User: Phenylalanine stands out at this site on kinetoplastid membrane protein 11, recurring all along the helices that face my 63-residue minibinder.

The target is: MATTYEEFAAKLDRLDAEFAKKMEEQNKRFFADKPDEATLSPEMKEHYEKFEKMIQEHTDKFNKKMREHSEHFKAKFAELLEQQKNAQFPGK

The starting binder is: FFEELARSDNPAERAFAREYLRVEDAHDRILERWGRILDAAKEAFRQPRPVSPELEAEFESLQ

A model of the two together, with the target as the first chain:
Amino acid sequence: MATTYEEFAAKLDRLDAEFAKKMEEQNKRFFADKPDEATLSPEMKEHYEKFEKMIQEHTDKFNKKMREHSEHFKAKFAELLEQQKNAQFPGK
Amino acid sequence: FFEELARSDNPAERAFAREYLRVEDAHDRILERWGRILDAAKEAFRQPRPVSPELEAEFESLQ
Repeated sequence: MATTYEEFAAKLDRLDAEFAKKMEEQNKRFFADKPDEATLSPEMKEHYEKFEKMIQEHTDKFNKKMREHSEHFKAKFAELLEQQKNAQFPGK
Repeated sequence: FFEELARSDNPAERAFAREYLRVEDAHDRILERWGRILDAAKEAFRQPRPVSPELEAEFESLQ
């Protein structure tokens, strides 16, 4: 296996960024229909703010879970590399 | 890379590959589900109506 830790970590960082970009694009499409804030009643303004908060909260949770998973797999990959290195020098 | 690692003679390498592939698939499903949830929520967003309990449950199902 020729993949280094740095190459693996960079791949996961890129995948995290791609995931976040795809979610942001979906969210932007969703909010594209929002009317001009200057024309909104207080009731409608509160309505849109609830959606904005709800969607942002869920987006933040997904991005956090993605980062946690990526850090888990980076740590596991480092363990595999150490195991491979130790197998090359079995006697101490 | 991961498919080759899943066929490794090393059980730890096989377990790593299987776990990663399961998580990667779960992330793809989240993106698909998020899109469907946003599409379903669009009418509620456009009108001054409360978010239904069913719609709230859809958002929470991804957590």

What are the comparisons based on?

Reply: Every structure is predicted and every outcome comes from scoring the modelled interface, so nothing here is measured.

User: The first step is E19D + L31R, in the binder's second helix. How does it fare?

Reply: It ranks about level with the start, which stays the best design so far. The shorter D19 keeps target F73 but loses the hydrogen bond to H72. R31 gives up leucine's contacts with target F19 and Q26 and brings a positive charge near K22. The contacts don't explain why this costs so little.

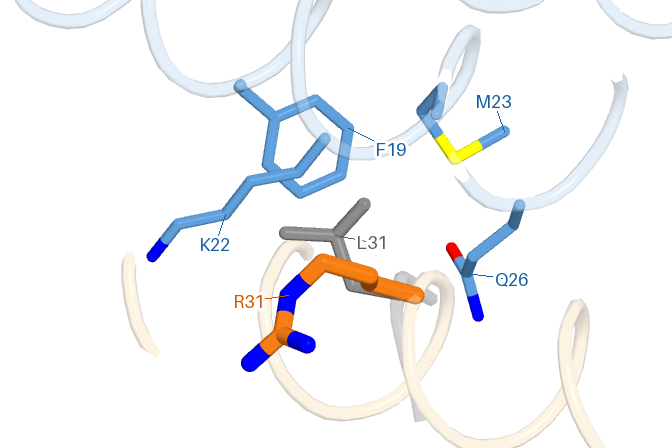
L31R beside target F19, K22, M23 and Q26, with the old side chain gray, the new one orange and target residues blue. Here and below, any dashes link polar atoms that lie close in one sampled model; the description keeps to bonds found in a majority of the models.

User: What about E19F?

Reply: E19F is predicted to bind more tightly and is carried forward. The binder trades its hydrogen bond to target H72 for a ring lying against L12, H69 and F73. Added nonpolar contact may help, though neighbouring contacts change too: binder Y20 and V23 gain target L15, while binder F16 loses target K76 and L80.

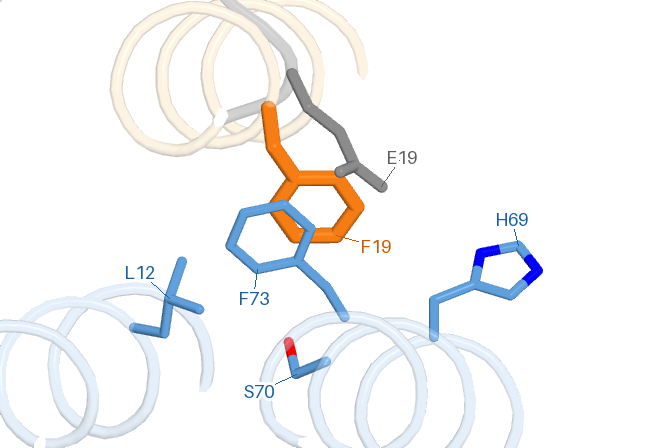
E19F near target L12, H69 and F73, with the old binder laid onto the new pose.

User: And W34R, midway along that helix?

Reply: It ranks better and becomes the best design so far. Tryptophan touches target M23, Q26, I55, H58 and F62 and hydrogen-bonds to N27. Arginine keeps M23 and, in a shifted pose, hydrogen-bonds to target Q26, N27, H58, T59 and the I55 backbone. A flexible side chain rich in donors probably suits this polar pocket.

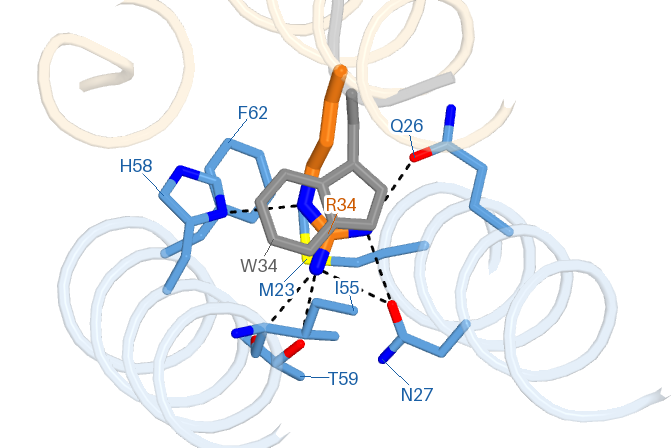
W34R among target M23, Q26, N27, I55, H58, T59 and F62.

User: What does G35S + P50F do?

Reply: The pair is far inferior by the score and is dropped. Binder position 35 only grazes target Q26 either way. In the binder's loop, P50 rests against target M44, whereas F50 finds no stable partner. The pose shifts, and binder F2 loses target F8, L12 and L15. Losing proline's rigidity may matter, but neither substitution is isolated.

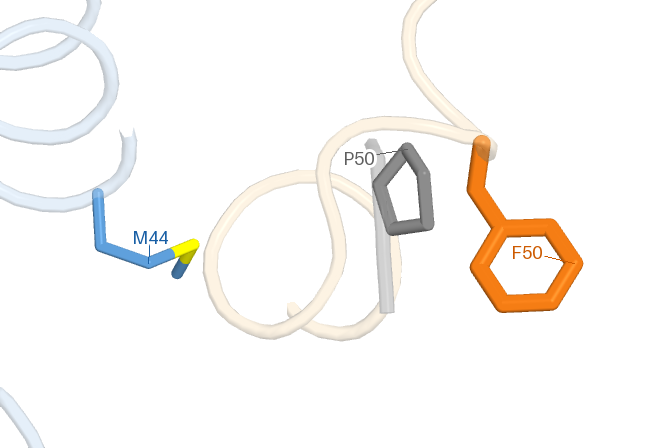
P50F shown with target M44.

User: How about Y20I + E24R, in the second helix?

Reply: The ranking hardly moves, so neither is kept. Tyrosine contacts target L12, L15 and F73, while isoleucine contacts F8 and F73. R24 stays against target F19 and adds L15, perhaps covering some of the surface that tyrosine leaves.

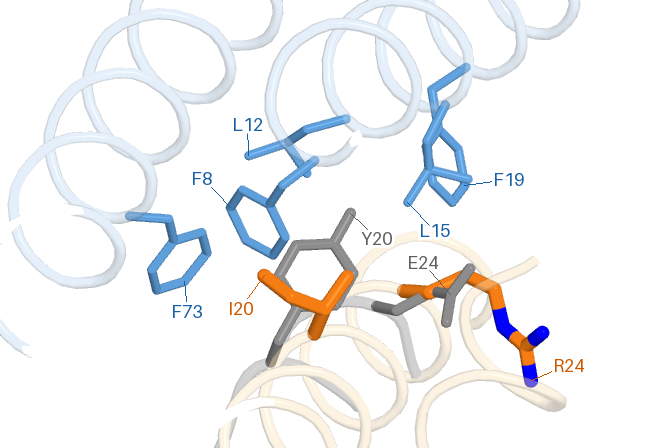
Y20I + E24R with target F8, L12, L15, F19 and F73.

User: What happens with H27E?

Reply: Predicted binding is much weaker, and H27 stays. Histidine lies against target F19, F62 and M66. Glutamate retains only F19 and sits near target D16, so the likely problem is a carboxylate in nonpolar surroundings beside another negative charge.

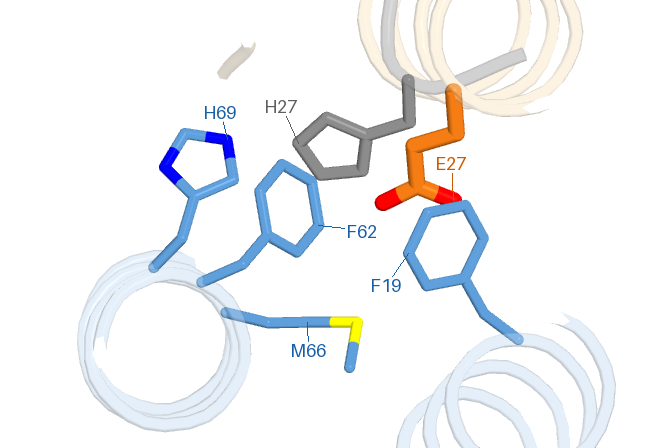
H27E with target F19, F62, M66 and H69.

User: And L31H, one helical turn along?

Reply: It ranks far worse and is discarded. Leucine fits against target F19, K22 and M23. Histidine adds a hydrogen bond to target Q26 but leaves F19 and M23, and the pose shifts. Lost hydrophobic contact may contribute, although the earlier pair containing L31R is tolerated, so polarity alone is an incomplete explanation.

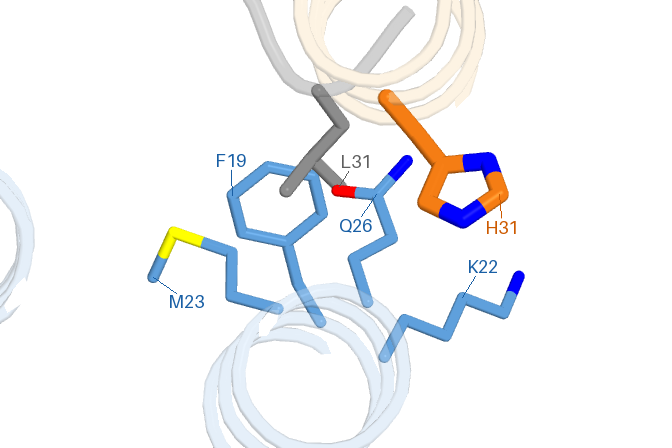
L31H beside target F19, K22, M23 and Q26.

User: What comes of F19E + K42R?

Reply: This pair is superior by the score and becomes the best design so far. Binder E19 regains its hydrogen bond to target H72. Late in the second helix, R42 keeps lysine's contact with target F30 and salt bridge to D33, and lies along R29 despite their like charges, replacing a hydrogen bond to its backbone. Since phenylalanine outranks glutamate earlier, arginine may supply the gain, but this step doesn't separate them.

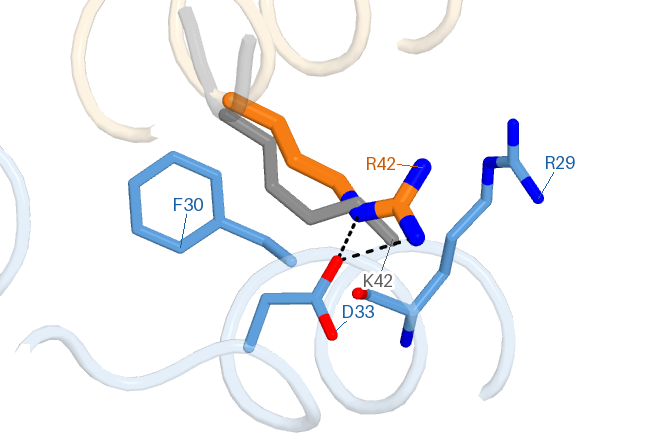
K42R beside target R29, F30 and D33.

User: How does F16L + H27Q compare?

Reply: It comes out about even and isn't adopted. Leucine reaches the same target residues as phenylalanine, namely F8, F73, K76, F77 and L80, suggesting that this patch doesn't require a ring. Q27 loses target M66 but keeps F19, F62 and the hydrogen bond to H69 that histidine now makes.

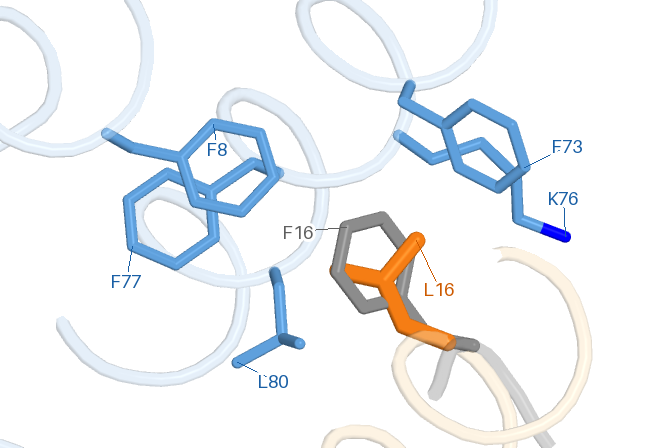
F16L among target F8, F73, K76, F77 and L80.

User: What about E19L?

Reply: E19L is predicted to bind far more weakly, so glutamate remains. Leucine touches target F8, F73, K76 and F77 but cannot hydrogen-bond to H72, and the salt bridge from binder D28 to target K22 disappears. Phenylalanine also lacks the H72 bond yet helps in an earlier design, so the contacts offer no simple rule.

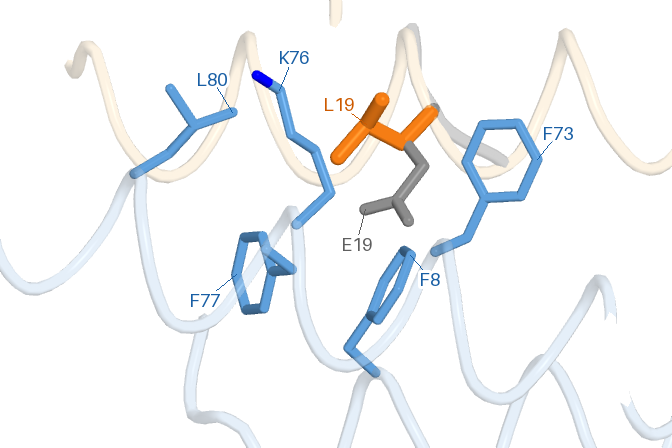
E19L near target F8, F73, K76 and F77, with the old binder laid onto the new pose.

User: And A12V + R34Q?

Reply: That ranks far worse and is set aside. Beforehand, A12 only brushes target L80 and Q83, while R34 bonds throughout the polar pocket. The variant can't be placed reliably, so its contacts are unknown. Shorter, uncharged glutamine may fail to sustain the network, but valine could contribute too.

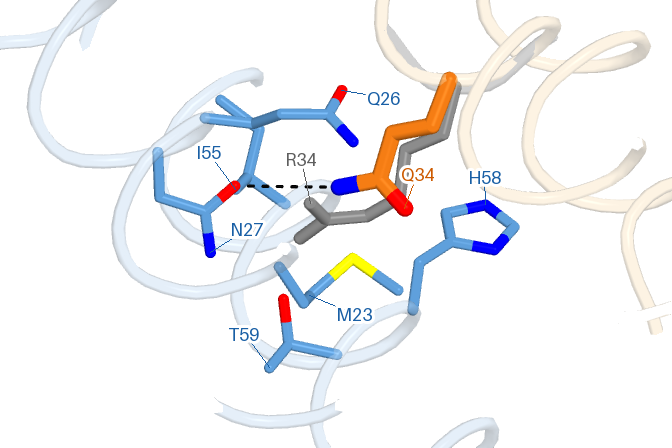
R34Q with target M23, Q26, N27, H58 and T59.

User: What does Q63L do at the binder's C-terminus?

Reply: It is inferior by the score, and Q63 stays. Backbone hydrogen bonds with target H58 and K65 give way to nonpolar contact with H58, K61 and F62. Binder L62 also loses its backbone bond with target K61, suggesting that polar links hold this tail better.

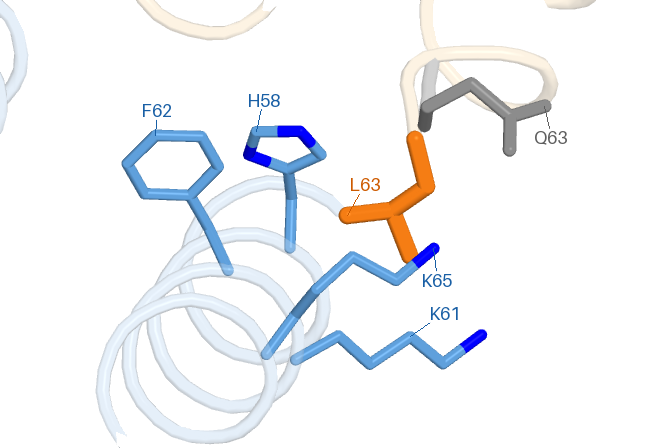
Q63L near target H58, K61, F62 and K65.

User: How about P48L, in the loop after the second helix?

Reply: Predicted binding is essentially unchanged, so proline is retained. It rests on target L40, whereas leucine only skims T39, L40 and M44. This contact appears to contribute little.

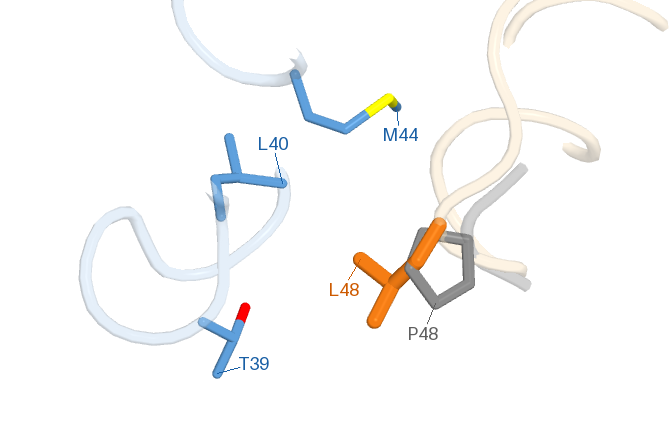
P48L beside target T39, L40 and M44.

User: And P48F at the same position?

Reply: It also ranks about the same and isn't kept. The ring reaches target T39 as well as L40, while binder Y20 loses target L12. Extra bulk here seems to bring no net benefit.

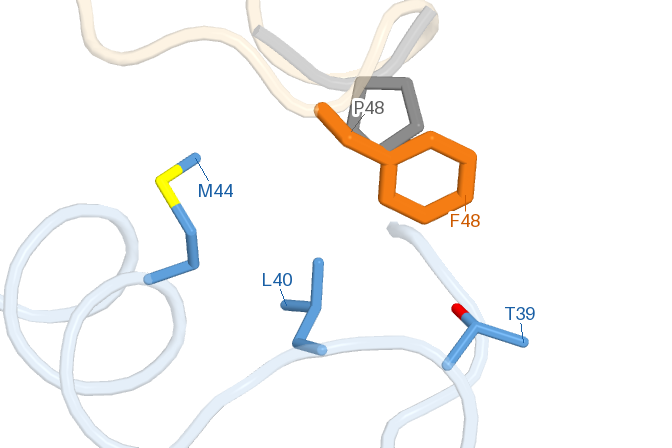
P48F beside target T39, L40 and M44.

User: What is the result of E19R + R42K?

Reply: The pair is expected to bind much more weakly and is dropped. R19 touches target F73 without bonding to H72. K42 keeps the salt bridge to target D33 and hydrogen-bonds to the R29 and F30 backbone, but loses arginine's broader packing. Either substitution could be responsible.

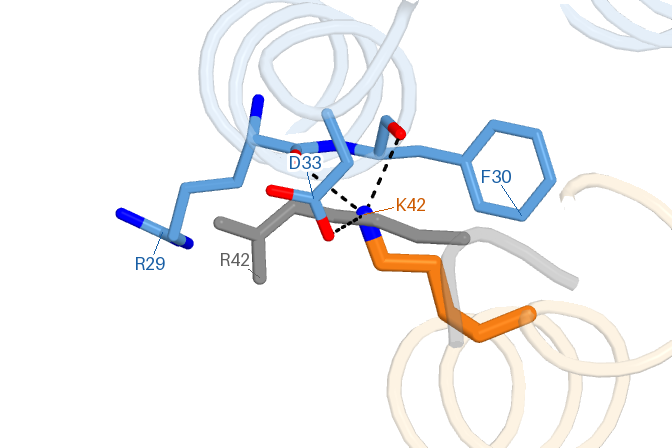
R42K beside target R29, F30 and D33.

User: How does H27N fare?

Reply: It roughly ties with the best design so far, which stands. Asparagine keeps target F19 and F62 while losing M66 and the H69 hydrogen bond. Alongside the glutamine and glutamate results, this suggests that avoiding negative charge matters more here than keeping that bond.

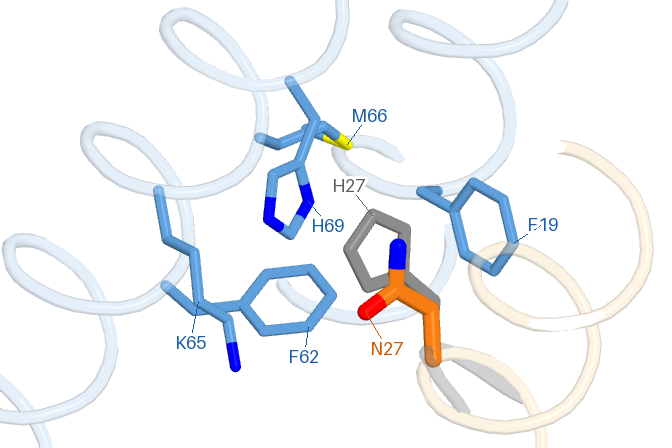
H27N with target F19, F62, M66 and H69.

User: And its neighbour, D28S?

Reply: There is no real change in rank, and D28 stays. Serine loses the salt bridge to target K22 and scarcely reaches target F19, so that bridge looks dispensable.

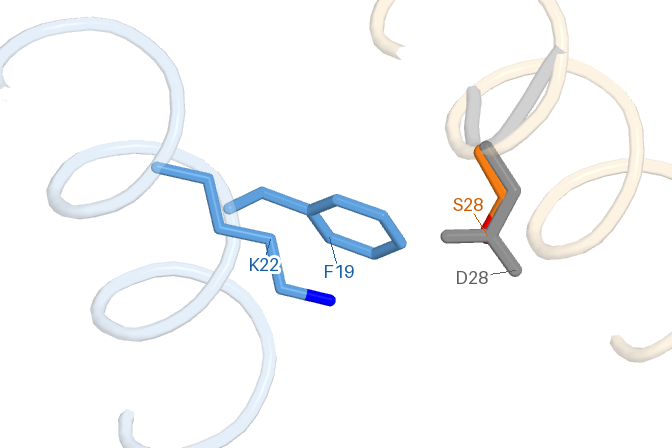
D28S beside target F19 and K22.

User: Which design is best overall?

Reply: The one carrying W34R + K42R, with position 19 back at its starting glutamate. It ranks far better than the start, and its interface is predicted with confidence.

Its sequence is: FFEELARSDNPAERAFAREYLRVEDAHDRILERRGRILDAAREAFRQPRPVSPELEAEFESLQ

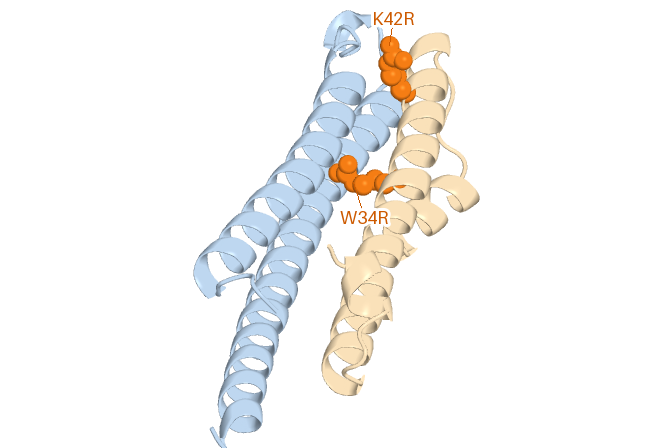
The final complex, with the target pale blue, the binder pale orange and the W34R + K42R side chains as orange spheres.

User: So what does this target want from a binder?

Reply: The predictions favor a long helix with a hydrophobic face following the target's phenylalanines. Binder F16 and Y20 cover the region around target F73, binder L31 meets target F19 and M23, and binder L38, F45 and F59 gather around target F51, though those three are never varied. Within that face, they favor arginine at binder position 34 for the polar pocket, a neutral polar residue at 27 and leucine at 31. Arginine at 42, beside target D33, does well together with glutamate at 19, whose preference seems to depend on context. Glutamine suits position 63, while 28 and 48 tolerate the substitutions tried.

In the binder, the predictions disfavor glutamate at 27, histidine at 31 and leucine at 19 or 63. They also weigh against G35S + P50F, A12V + R34Q and E19R + R42K, each judged only as a pair.